Researcher: The target is a bacterial cytoplasmic protein, possibly one domain of it: MLIRTHKHSINHRAEIEASALCGCFHCCASFRPAEIKDWLDDNRTALCPRCGIDAVIGDASGLPVMTVDFLKQMNRHWF
The starting nanobody is: QVQLQESGGGLVQAGGSLRLSCTTSGFTFRISPLSWFRQAPGEEREFVGAILGSIGHTDYADSVKGRFTISRDNAKNTFYLQMNSLKTEDTAVYYCAKLKTSLHRGRPDGVDYWGQGTQVTVSS

Modeller: Every structure and outcome here is computed, and nothing is measured.

Researcher: Numbering each chain sequentially, what does Gly53Ile in the binder's CDR2 do?

Modeller: It is far inferior to the start by the score. The glycine grazes target Cys51, Gly52 and Ile53, whereas the mutant cannot be placed reliably. There may be no room for a side chain, and the starting design stays.

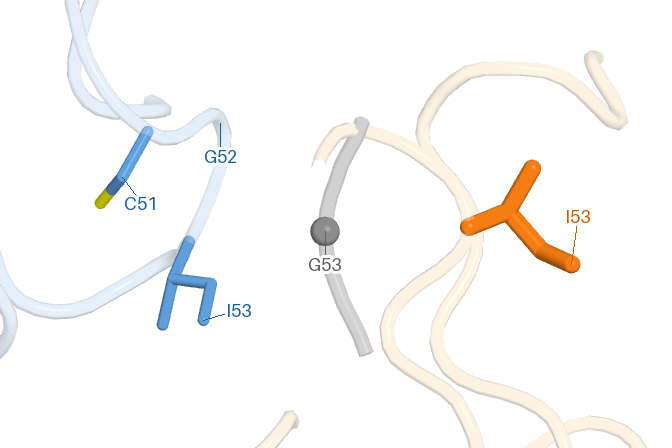
Gly53Ile laid onto the earlier pose, with the old residue gray, the new one orange and target Cys51, Gly52 and Ile53 blue. The close-ups each come from a single predicted structure, whose polar contacts are dashed; the text goes by what most predictions agree on, which may be fewer bonds.

Researcher: What about Ile55Arg in the same loop?

Modeller: By the score it is superior, and it becomes the best design so far. Both side chains rest against target Cys51. Elsewhere, binder Ser54 gains a backbone-to-backbone hydrogen bond with target Gly52, while binder Thr101 loses its hydrogen bond to target Asp54. The benefit may come from how the loop settles.

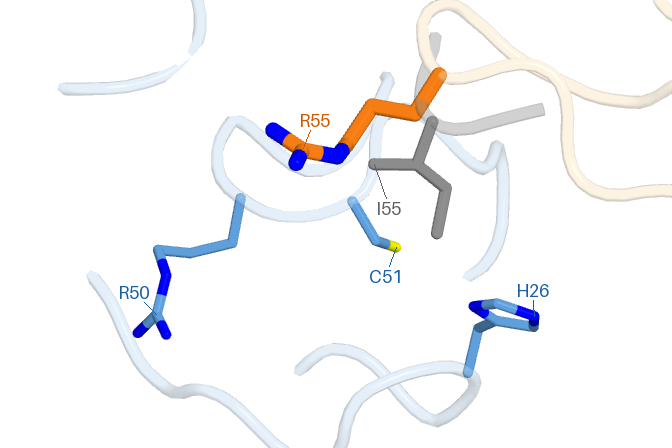
Ile55Arg with target His26, Arg50 and Cys51.

Researcher: With Arg55 kept, how does Ile31Arg in CDR1 fare?

Modeller: That design is far inferior and is dropped. Isoleucine lies against target Asp38, Leu40 and Leu47, while arginine yields no dependable binding arrangement. The two leucines probably need a nonpolar partner, despite the acid beside them.

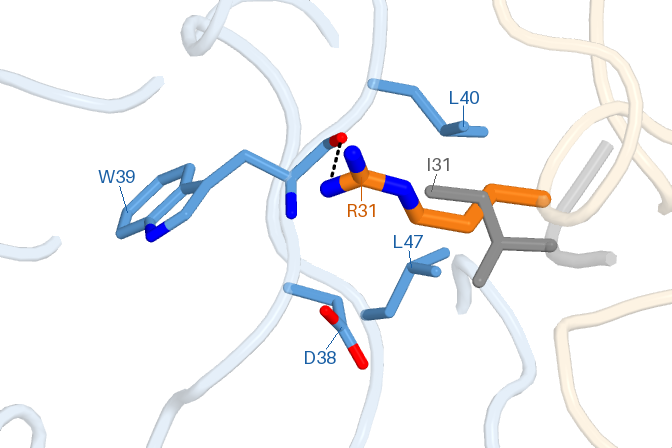
Ile31Arg with target Asp38, Trp39, Leu40 and Leu47.

Researcher: And Ser54Ile in CDR2?

Modeller: The score makes it far inferior to the best design so far. Isoleucine reaches target Asp38 and Leu47, but the backbone bond with target Gly52 disappears. A branched side chain may pull the main chain out of position, so serine stays.

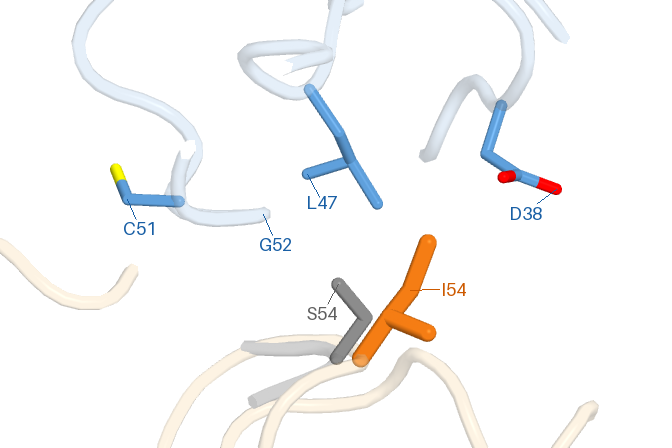
Ser54Ile with target Asp38, Leu47, Cys51 and Gly52.

Researcher: What happens with Ser32Met in CDR1?

Modeller: It is inferior, and is not kept. Methionine only brushes target Leu40, as serine does, so its length adds little. Binder His57 gains contact with target His26, and binder Thr101 leaves target Ile10. These shifts do not clearly explain the result.

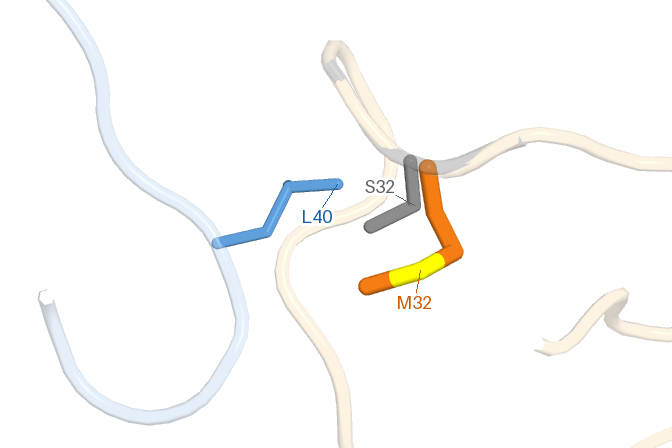
Ser32Met with target Leu40.

Researcher: How about His104Asn in CDR3?

Modeller: This one is superior by the score and is carried forward with Arg55. Histidine leans on target His6, whereas asparagine sits against target Trp78, and their backbones share a hydrogen bond. Binder Arg105 gives up its own bond to that backbone, and binder Thr101 loses contact with target Ile10. The new pairing with the target's terminal helix seems to outweigh those losses.

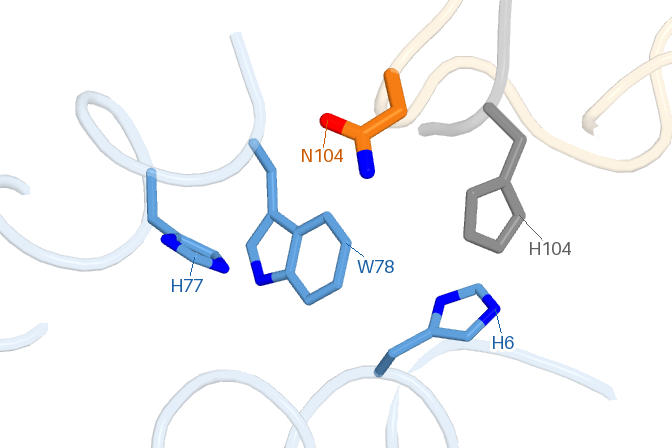
His104Asn with target His6, His77 and Trp78.

Researcher: What does Ser102Phe, also in CDR3, give?

Modeller: A far inferior design, so serine remains. Serine hydrogen-bonds to target Asp54 through both backbone and hydroxyl. Phenylalanine keeps only the backbone bond, though it meets target Ile53 and Phe79. Other contacts appear, including binder Pro33 against target Leu40, but binder Ser54 and Asn104 both lose their backbone pairings. The ring apparently unsettles two loops at once.

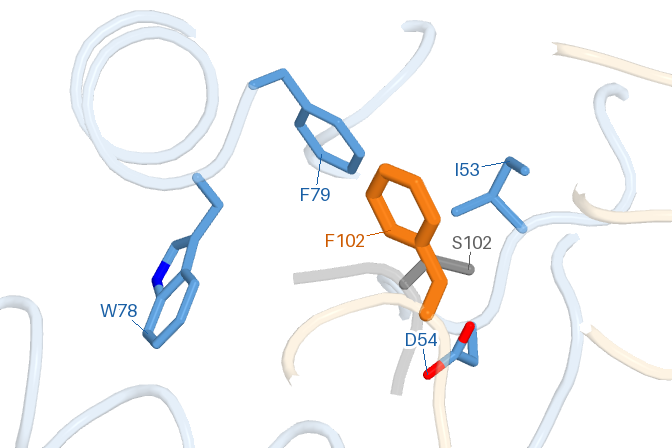
Ser102Phe with target Ile53, Asp54, Trp78 and Phe79.

Researcher: And Arg30Tyr in CDR1?

Modeller: It comes out inferior by the score. Arginine forms a salt bridge with target Asp38, which the uncharged tyrosine hardly reaches. Losing the charge pair is the likely cost, and arginine is retained.

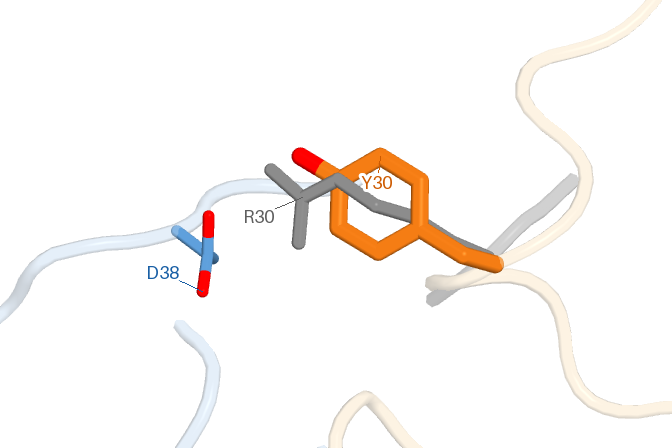
Arg30Tyr with target Asp38.

Researcher: How does Asn104Glu in CDR3 compare?

Modeller: It is inferior to the best design so far and is set aside. The backbone bond and packing with target Trp78 give way to a faint contact with target His6. Binder Thr101 returns to target Ile10 and binder Arg105 to the Trp78 backbone, evidently without making up the difference.

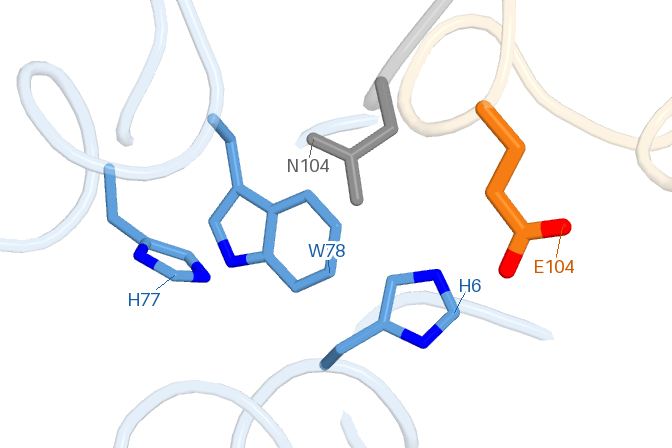
Asn104Glu with target His6, His77 and Trp78.

Researcher: What about Gly53Val in CDR2?

Modeller: By the score it is far inferior, so glycine stays. Valine presses more closely on target Gly52 and Ile53, and binder Leu52 also meets that isoleucine. Yet binder Ser54 and Asn104 lose their backbone bonds, and binder Arg55 leaves target Cys51. The added bulk seems to wedge the partners out of alignment.

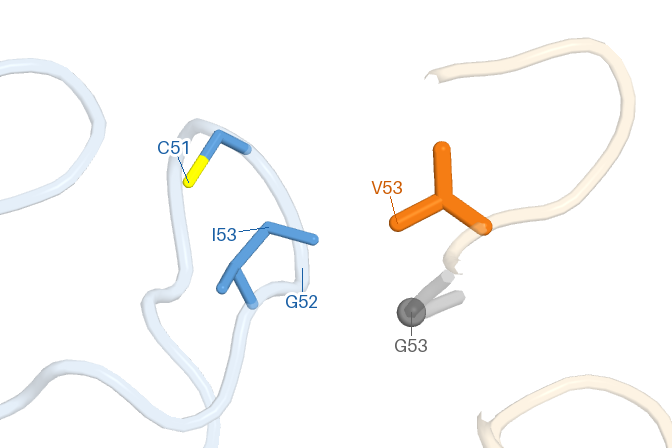
Gly53Val with target Cys51, Gly52 and Ile53.

Researcher: And Asn104Asp in CDR3?

Modeller: That is inferior, and asparagine is kept. Aspartate loses the hold on target Trp78 and only skims target His6. Binder Arg105 switches its hydrogen bond from the backbone of target Phe79 to that of Trp78, and binder Thr101 regains target Ile10. Since aspartate nearly matches asparagine in shape, the negative charge is the likely problem.

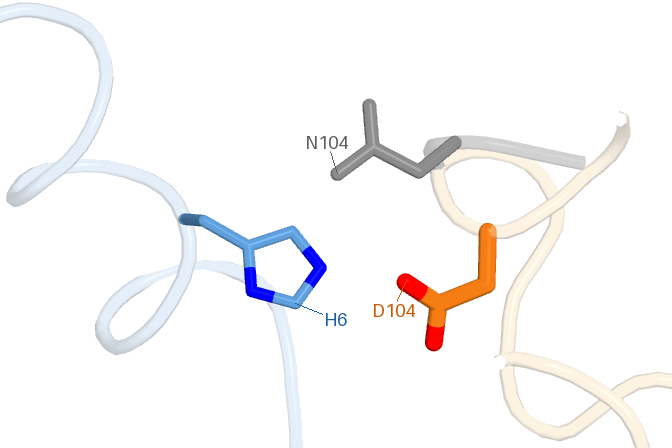
Asn104Asp with target His6, the old binder laid onto the new pose.

Researcher: What does Gly53Tyr do in CDR2?

Modeller: It is far inferior by the score and is discarded. Glycine's light contact with target Gly52 and Ile53 gives way to a complex too uncertain to interpret. Together with isoleucine and valine, this suggests a site too tight for bulk, or a turn needing glycine's flexibility.

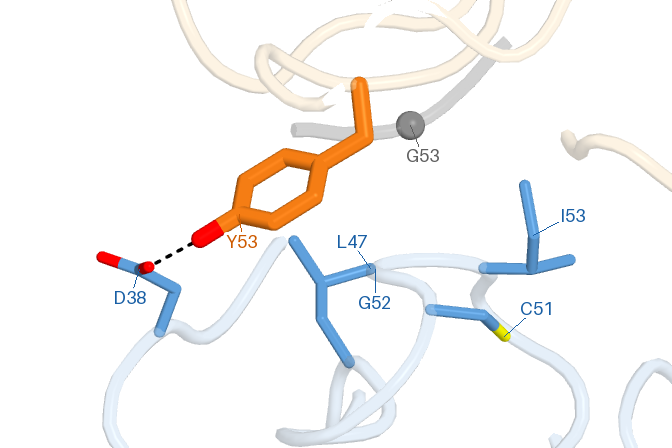
Gly53Tyr with target Asp38, Leu47, Cys51, Gly52 and Ile53.

Researcher: How does Ser54Pro, next door, fare?

Modeller: The design is inferior, so serine stays. Proline lies against target Leu47 and Gly52, but the backbone bond to Gly52 is gone. Binder Asn104 also lets go of target Trp78, whose backbone bonds to binder Arg105 instead. Proline constrains the main chain and lacks an amide hydrogen. As with isoleucine here, new packing does not appear to replace the bond.

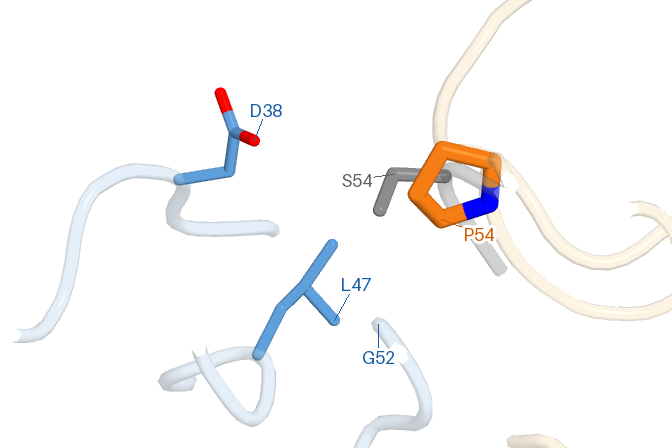
Ser54Pro with target Asp38, Leu47 and Gly52.

Researcher: What about Arg105Tyr in CDR3?

Modeller: The score puts it superior, and Tyr105 joins Arg55 and Asn104. Arginine rests on target Phe79 and hydrogen-bonds to its backbone, while tyrosine keeps only the packing. An aromatic ring may suit that phenylalanine well enough to offset the lost bond.

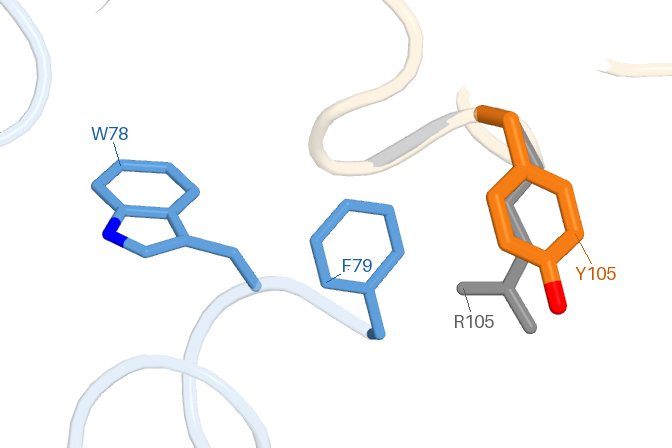
Arg105Tyr with target Trp78 and Phe79.

Researcher: And Leu103Val in the same loop?

Modeller: It is inferior to the best design so far, so leucine remains. Leucine fits among target His6, Phe25, Trp78 and Phe79, and the shorter valine no longer reaches Phe79. Binder His57 gains contact with target His26, but the aromatic pocket is probably underfilled.

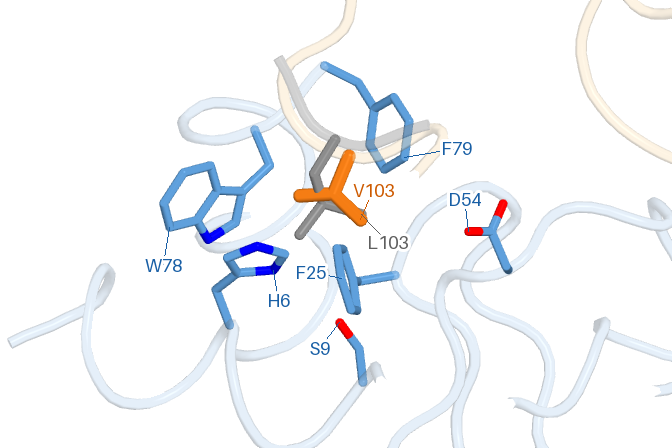
Leu103Val with target His6, Phe25, Trp78 and Phe79.

Researcher: What does Asn104Glu do now that binder Tyr105 is beside it?

Modeller: Here it is far inferior by the score and is dropped. Glutamate still lies against target Trp78 but lacks the backbone bond, and binder Ser102 loses contact with target Phe79. Every acidic replacement at this position loses that bond, which suggests that touching the tryptophan is not enough.

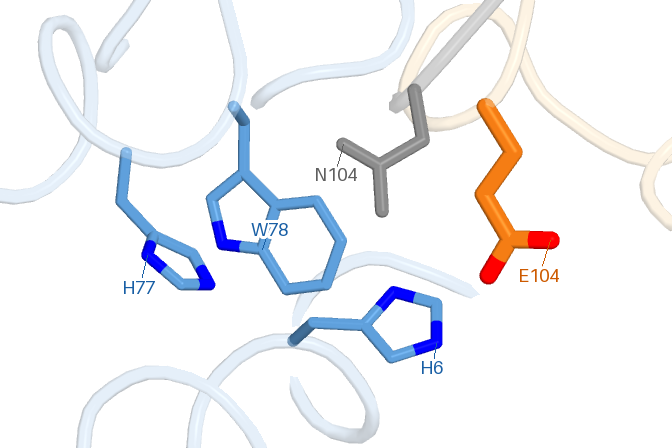
Asn104Glu with target His6, His77 and Trp78.

Researcher: Which design is best overall?

Modeller: Ile55Arg + His104Asn + Arg105Tyr, which is far superior to the start by the score, with moderate confidence in its predicted interface. Its sequence is: QVQLQESGGGLVQAGGSLRLSCTTSGFTFRISPLSWFRQAPGEEREFVGAILGSRGHTDYADSVKGRFTISRDNAKNTFYLQMNSLKTEDTAVYYCAKLKTSLNYGRPDGVDYWGQGTQVTVSS

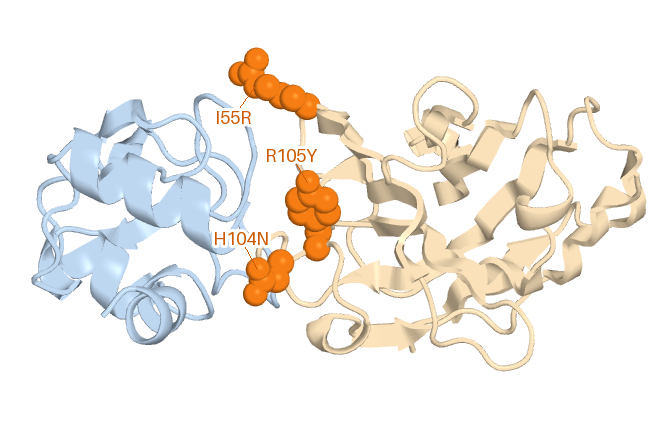
The final complex, with the target pale blue, the binder pale orange and the side chains that differ from the start as orange spheres.

Researcher: So what does this target want from a binder?

Modeller: In CDR1, the predictions favor positive Arg30 opposite target Asp38, and nonpolar Ile31 against target Leu40 and Leu47. In CDR2 they favor small residues, Gly53 and Ser54, with the serine backbone paired to target Gly52. Binder Arg55 lies along target Arg50 and Cys51 in the final model, bonding to the Arg50 backbone.

In CDR3 they favor small hydroxyl-bearing Thr101 and Ser102 for target Asp54, and Leu103 to fill the aromatic pocket. Neutral Asn104 pairs with the backbone of target Trp78, and aromatic Tyr105 meets target Phe79.

They disfavor bulk at binder positions 53, 54 and 102, methionine at 32, arginine at 31, acids at 104, a shorter side chain at 103 and loss of the salt bridge at 30. Above all, they disfavor extra packing that comes at the expense of the backbone bonds to target Gly52 and Trp78.